# Reshaping a nanobody against a GNAT acetyltransferase

The target is an acetyltransferase (GNAT) family protein from Mesobacillus foraminis.

Target sequence: MVNLNWRPFTFKEMAFFESVVEDSPAWQTVELNGKALSNFIGEWQSIGEWRIWDIEGELAGITFHLETAPSNGKPWLGTMLVKNSMREKGAAHSMIHSLSQELKDKGSSVLFTGIPIAQNTWAEFLSRCGFEQFKTETSEEGTYLILIRPL

Starting nanobody, numbered sequentially along the chain: QVQLQESGGGSVQAGGSLKLSCAASGRTFSTYAMGWFRQAPGQDREFVATISSDGIINYADSVKGRFTISRDNAKNTGYLQMNSLKPEDTAVYYCAAIGPFYLGGSSSKLYWGQGTQVTVSS

Computed backbone of the complex, before any changes:
């Protein structure tokens, strides 16, 4: 992807965020857990950054990340939602690459993310985006696979 | 049910001190970061301090040297010692338990307390 752009998400873009969530019913069920979308966005906005992305002028997706996660002080990708029509066009790879380059330019050497241990489809997807399996972690919520993307 | 309950807020003269506590119940948060955020009327909630499970601490520039965050995992409790308080520190202070970030939502947990008012008079 050549012409990729992003801007900070604002609630003026709420209609697009809602449309991508409609494309992502599993994410809606799991991540929102009964919260209104606007409340969910607002709570996490205090801690990290929501971005809206376009490719060749077409809105493509939404990301959430932290540059300095409270848990380990490292950058973390927390959410990535891609419009269905953009998923087979390399949008996720392009967005992750762009974010990764930005973090590298700021001095970071790695980007973290994590998934539930049994989510093989997500692990394969993230591997195609440059993430590598790093370790497992167990919390009260369950066992998770932590992945890193070398920068 | 998981609850975070702040205590220790109140009114104090400029230059004074307060110690906030955040008691967690319903589960332990030993693997979570604990944090403090504040919100003045008409403003967005802003970061004050965090402490990770491994003891990594970050402060907002506006409170460095005056505030000290700590935690006691055995008591499932976080603390914020606030010294040399200024009128601009006036806000509702919120405790947070902040889980490691995982793609897929159910692993990305964020818990907030109800807030405790801190008022600093000039």
């Amino acid at each position: 992807m050549v012409n990729l752009n992003w801007r900070p998400f604002t609630f003026k873009e709420m209609a697009f965020f809602e449309s991508v969530v409609e494309d992502s019913p599993a994410w809606q069920t799991v991540e929102l857990n009964g919260k209104a979308l606007s409340n969910f966005i607002g709570e996490w906005q205090s801690i990290g950054e929501w971005r809206i992305w376009d490719i060749e002028g077409e809105l493509a997706g939404i990301t959430f990340h932290l540059e300095t996660a409270p848990s380990n002080g490292k950058p973390w990708l927390g959410t990535m939602l891609v419009k269905n029509s953009m998923r087979e066009k390399g949008a996720a790879h392009s967005m992750i690459h762009s974010l990764s380059q930005e973090l590298k330019d700021k001095g970071s050497s790695v980007l973290f993310t994590g998934i539930p241990i049994a989510q093989n489809t997500w692990a394969e997807f993230l591997s195609r985006c440059g993430f590598e399996q790093f370790k497992t972690e167990t919390s009260e919520e369950g066992t998770y696979l932590i992945l890193i993307r070398p920068l | 049910q998981v609850q975070l309950q702040e205590s220790g807020g109140g009114s104090v003269q400029a230059g004074g001190s307060l110690k906030l506590s955040c008691a967690a119940s319903g589960r332990t948060f030993s693997t979570y970061a604990m944090g403090w955020f504040r919100q003045a009327p008409g403003q967005d909630r802003e970061f004050v301090a965090t402490i990770s499970s491994d003891g990594i601490i970050n402060y907002a520039d506006s409170v460095k040297g005056r505030f000290t965050i700590s935690r006691d995992n055995a008591k499932n409790t976080g603390y914020l010692q606030m010294n040399s308080l200024k009128p601009e520190d006036t806000a509702v202070y919120y405790c947070a338990a902040i889980g490691p970030f995982y793609l897929g939502g159910s692993s990305s947990k964020l818990y907030w307390g109800q807030g405790t008012q801190v008022t600093v008079s000039s």

All structures and binding effects described here are computed predictions, not laboratory measurements.

## Candidate 1

The binder's CDR3 loop takes two replacements: G to L at position 105 and L to F at position 110. G105 grazes target V30 and E31, while L110 rests against target E43, W44 and I47.

The pair is predicted to destabilize the complex. L105 only brushes E31, F110 loses E43, and binder I98 leaves I47. The added bulk seems to disturb packing without creating any.

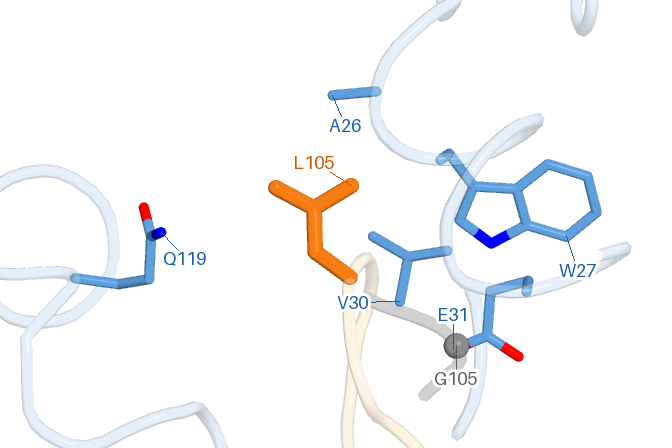
G to L at position 105 near target V30 and E31, with the old binder laid onto the new pose, the old side chain gray, the new one orange and target residues blue. Throughout, dashed lines are the polar contacts of just the one model drawn; a bond that most other predictions lack is treated as absent in the text.

## Candidate 2

The replacements are T to M at position 50 and L to T at position 103. T50, in CDR2, touches target P70. L103, in CDR3, contacts target G78, T79 and L126 and forms a backbone hydrogen bond with G114.

By the model, this candidate is less likely to bind. M50 keeps P70, but the pose shifts, and T103 lies against G114 and Y144 without the hydrogen bond. Short, polar threonine may anchor the loop poorly.

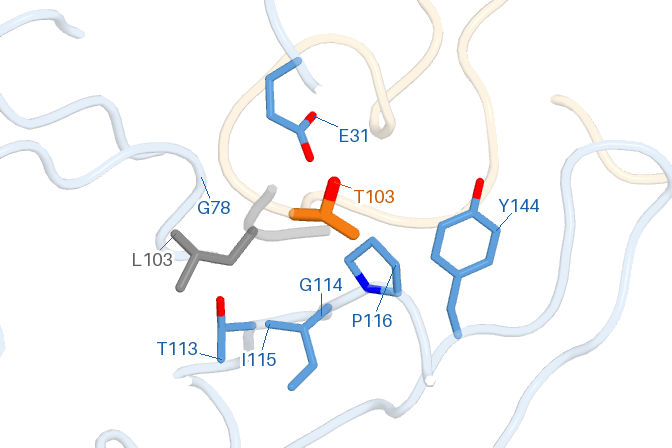
L to T at position 103, with target G78, G114 and Y144.

## Candidate 3

This candidate combines A to V at position 33, in CDR1, with S to Q at position 52, in CDR2. The old residues touch target P70 and S71, respectively.

The predicted effect is strongly negative. No reliable pose emerges, so contacts cannot explain it, though larger side chains might crowd this target loop.

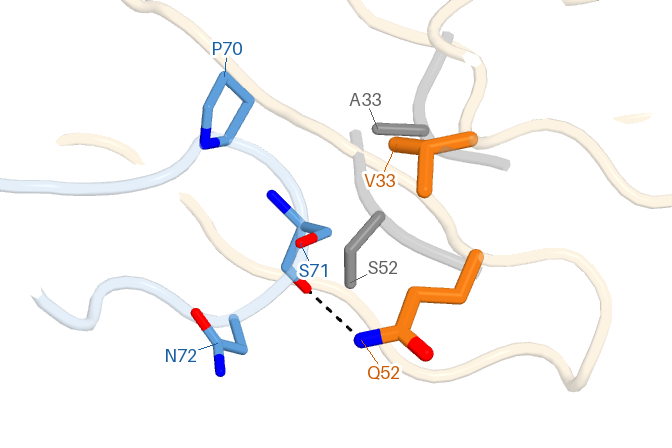
A to V at position 33 and S to Q at position 52, with target P70, S71 and N72.

## Candidate 4

Three neighbors change: L to R at position 103, G to K at position 104 and G to Y at position 105. L103 holds the backbone bond to target G114. G104 skims target G78 and W122, and G105 skims V30 and E31.

Together they are expected to hurt binding. In a shifted pose, R103 forms a salt bridge with target E141, K104 bonds to the G78 backbone, and Y105 meets V30, E31, P116 and W122. These gains apparently cannot offset losing leucine's packing and backbone bond.

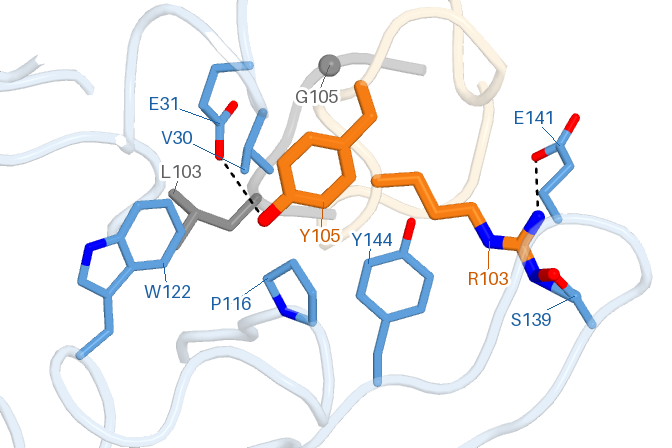
L to R at position 103 and G to Y at position 105 near target E31, W122 and E141, with the old binder laid onto the new pose.

## Candidate 5

Next come L to M at position 103 and S to G at position 106. L103 sits against target G78, T79 and L126 and bonds to G114, whereas S106 has only glancing contact with target V30 and Y144.

The replacements are predicted to stabilize the complex, making this the best design so far. M103 keeps the G114 bond and reaches target L77, I115 and W122. The backbones of binder G104 and G106 now bond to target E31. Flexible methionine may suit this hydrophobic pocket while glycine lets the loop approach E31, but their contributions cannot be separated.

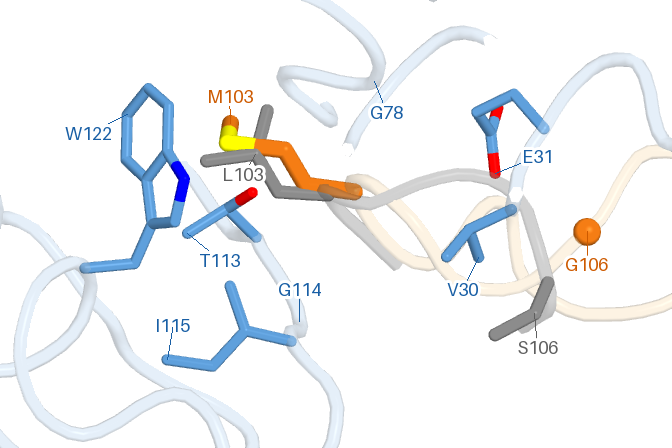
L to M at position 103 and S to G at position 106, with target E31, G114, I115 and W122.

## Candidate 6

The changes are Y to T at position 32, G to S at position 106 and Y to L at position 111. Y32 hydrogen-bonds to target E141, which Y111 grazes, and the G106 backbone bonds to target E31.

This design is much less likely to bind, by the model. Neither T32 nor L111 holds a steady contact. S106 still bonds to E31 and adds target F40 and W44, so the lost tyrosines may matter as much as the lost glycine.

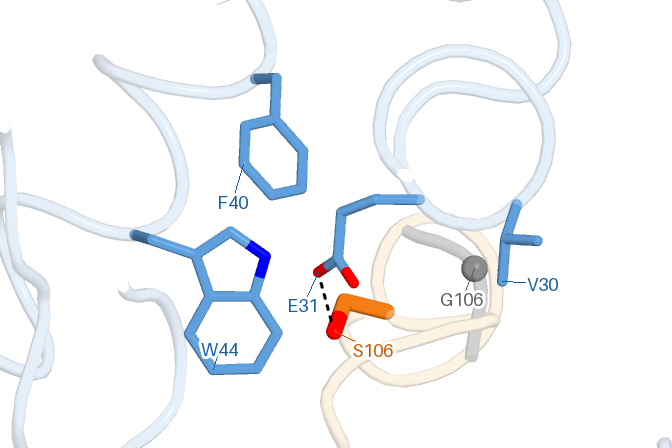
G to S at position 106, with target E31, F40 and W44.

## Candidate 7

This candidate carries N to H at position 58, G to K at position 106 and L to R at position 110. N58, in CDR2, brushes target T68 and G73. G106 bonds to target E31, and L110 covers E43, W44 and I47.

A large destabilization is predicted. H58 settles on T68, but K106 loses the E31 bond and R110 retains only W44. Binder R27 and Y32 also lose their bonds to target E141. Long, charged side chains probably suit neither the glycine turn nor the largely hydrophobic patch.

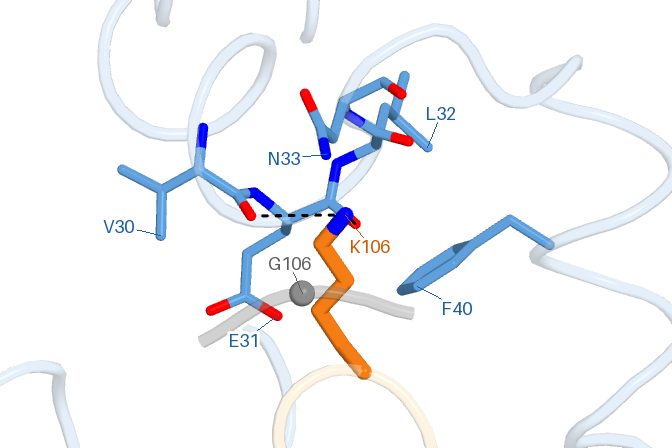
G to K at position 106, with target V30, E31 and N33.

## Candidate 8

The replacements are T to S at position 28, I to L at position 56 and F to P at position 101. T28 has no steady partner, and I56 touches target N72. F101 contacts target W44, F64 and G78, with a backbone bond to W76.

The predicted effect is positive, and all three are carried forward. S28 stays out of contact and L56 only skims N72 and G73. P101 nestles against target W44, L66, A69 and W76. Proline may hold CDR3 in a favorable shape while stacking on the tryptophans, though it is not tested alone.

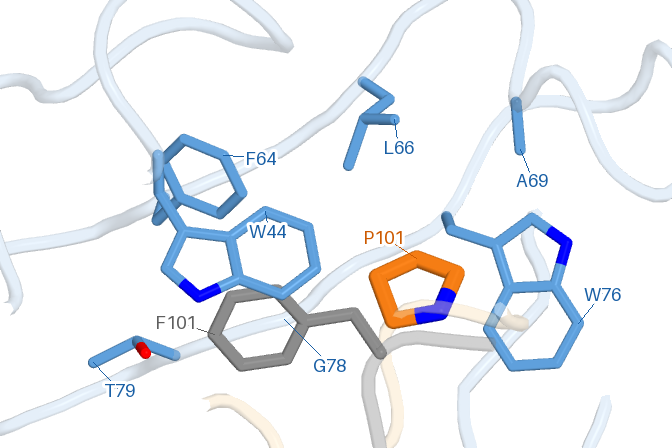
F to P at position 101, with target W44, L66, A69 and W76.

## Candidate 9

Here M to V at position 34 accompanies K to M at position 109. M34, in CDR1, has no lasting target contact, and K109, in CDR3, just reaches target W44.

The pair is expected to help binding and joins the best design so far. V34 remains off the interface, M109 lies against target E141, and binder S107 gains hydrogen bonds to target E31. Losing a positive charge beside a glutamate is no obvious advantage, so the benefit may come indirectly, through loop shape.

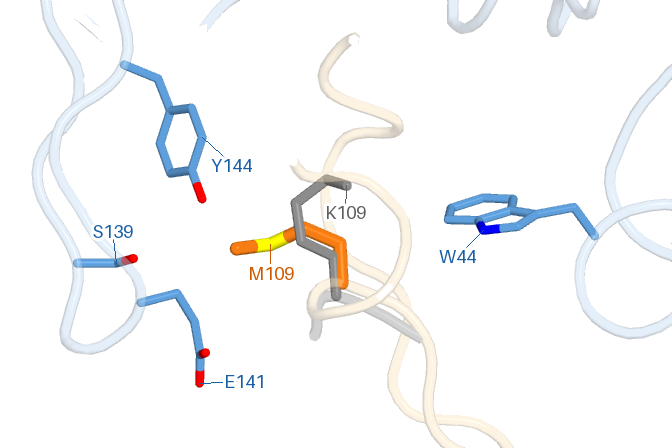
K to M at position 109, with target W44 and E141.

## Candidate 10

CDR3 receives P to L at position 100, M to T at position 103 and G to N at position 105. P100 touches target S71 and W76. M103 contacts target L77, I115 and W122 and bonds to G114, while G105 bonds to E31.

The model makes binding far less likely. L100 loses S71, and T103 loses L77 despite keeping the G114 bond and adding one to G78. N105 bonds to target Y144 instead of E31. The new polar contacts seem a poor exchange for the earlier fit.

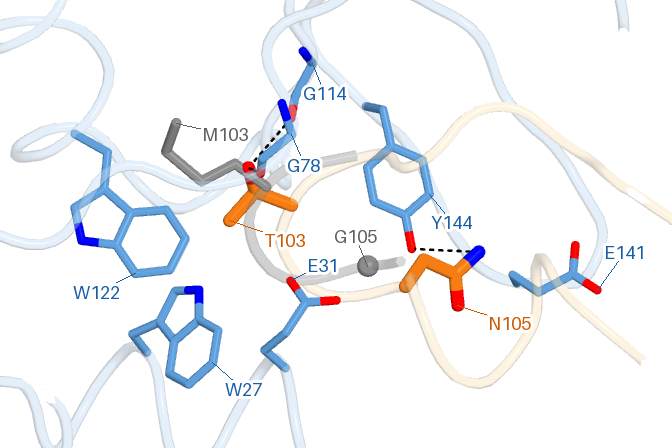
M to T at position 103 and G to N at position 105, with target E31, G78, G114 and Y144.

## Candidate 11

The changes are Y to R at position 102 and S to G at position 108. Y102 lies among target W76, G114, Y144 and I146 and hydrogen-bonds to E137. S108 touches target E141.

This is expected to hurt binding badly. R102 forms a salt bridge with E137 but loses W76 and I146, and G108 hardly reaches E141. Charge pairing probably cannot replace a flat ring against these hydrophobic neighbors.

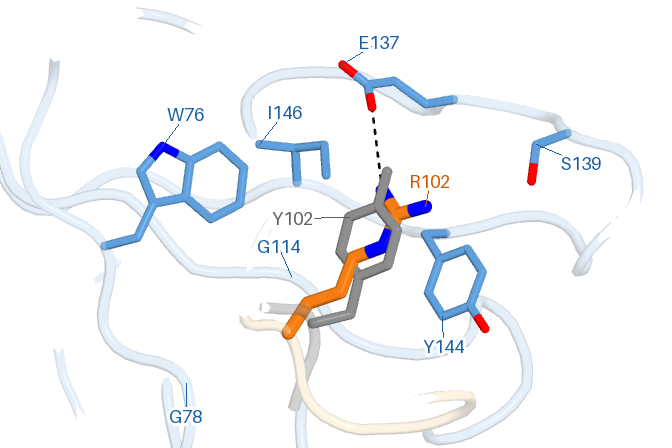
Y to R at position 102, with target W76, E137, Y144 and I146.

## Candidate 12

This candidate has I to F at position 98, Y to I at position 102 and G to N at position 105. I98 spans target W44, I47 and P70. Y102 supplies its ring packing and bond to target E137, and G105 bonds to target E31.

The complex is predicted to be greatly destabilized. F98 loses W44, and I102 loses W76, I146 and E137, although N105 bonds to both E31 and Y144. Hydrophobicity alone may be insufficient at position 102.

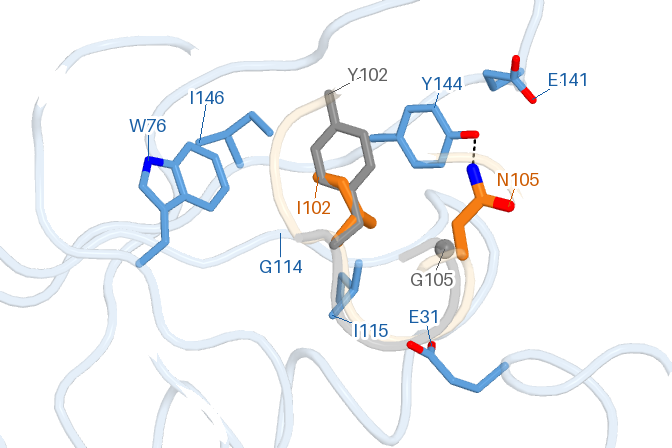
Y to I at position 102 and G to N at position 105, with target E31, W76, Y144 and I146.

## Candidate 13

The replacements are N to L at position 58 and P to F at position 101. N58 grazes target T68, and P101 contacts target W44, L66, W76 and G78.

The predicted effect is sharply negative. L58 rests on T68 and F101 regains target F64, but binder P100 loses S71 and W76, and binder G106 loses a backbone bond to W44. This fits the idea that proline positions the surrounding loop, although L58 could contribute.

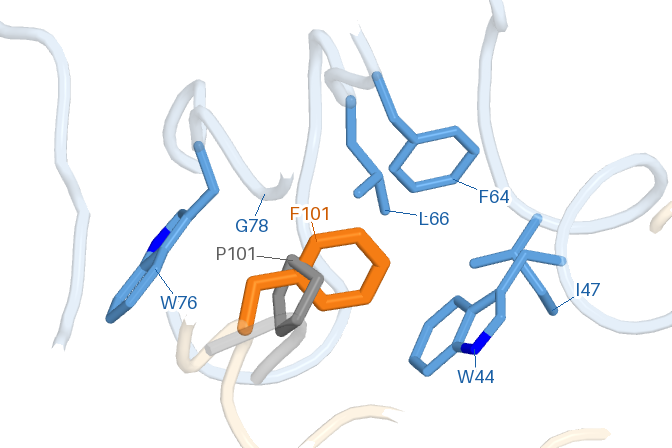
P to F at position 101, with target W44, F64, L66 and W76.

## Candidate 14

The changes are S to A at position 52, L to F at position 56 and G to Q at position 104. S52 and L56 touch target S71 and N72, respectively, and the G104 backbone bonds to target E31.

Binding becomes less likely, by the model. A52 keeps S71, F56 moves to G73, and Q104 trades the E31 bond for contact with target P116. A side chain here may distort the glycine turn.

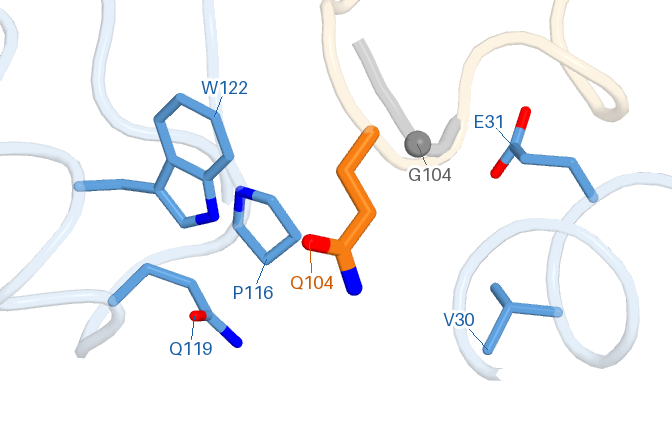
G to Q at position 104, with target E31 and P116.

## Candidate 15

This candidate pairs P to A at position 101 with M to D at position 103. P101 sits between target W44, L66, W76 and G78. M103 contacts target L77, I115 and W122 and bonds to G114.

The replacements are expected to hurt considerably. A101 scarcely reaches W76. D103 makes backbone bonds with L77, G78 and G114 but loses W122, and binder Y102 loses its bond to target E137. Extra hydrogen bonds probably cannot repay the lost packing and a charge in a hydrophobic pocket.

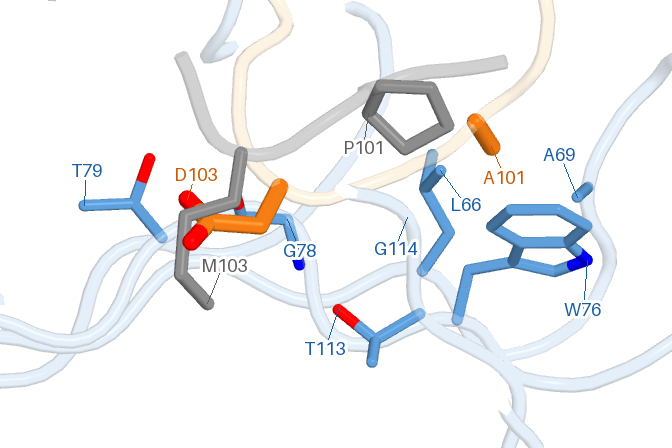
P to A at position 101 and M to D at position 103, with target W76, G78 and G114.

## What the predictions favor

Candidate 9 is the best overall, with a confidently modelled interface, and is predicted to be far more likely to bind than the start. It carries S28, V34, L56, P101, M103, G106 and M109.

Final sequence: QVQLQESGGGSVQAGGSLKLSCAASGRSFSTYAVGWFRQAPGQDREFVATISSDGLINYADSVKGRFTISRDNAKNTGYLQMNSLKPEDTAVYYCAAIGPPYMGGGSSMLYWGQGTQVTVSS

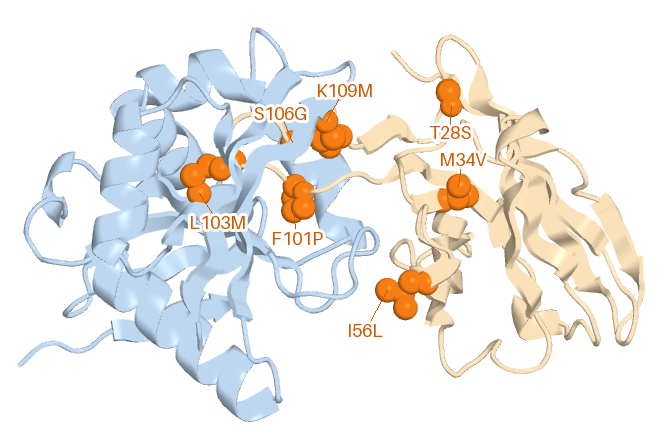
The final complex, with the target pale blue, the binder pale orange and side chains that differ from the start as orange spheres.

Because replacements come in groups, each preference is an inference. CDR3 carries most of the interface. The predictions favor proline at binder position 101 against target W44 and W76, tyrosine at 102 to combine ring packing with a bond to target E137, and a long, flexible, nonpolar side chain at 103 that keeps the backbone bond to target G114. Glycines at 104 to 106 suit the approach to target E31. Binder I98 and L110 provide aliphatic packing on target W44 and I47, small residues at 33 and 52 fit target P70 and S71, and binder R27 pairs with target E140 and E141.

The predictions disfavor bulk in the glycine turn, charged residues at binder positions 102, 103 and 110, and trading snug hydrophobic packing for extra hydrogen bonds or salt bridges.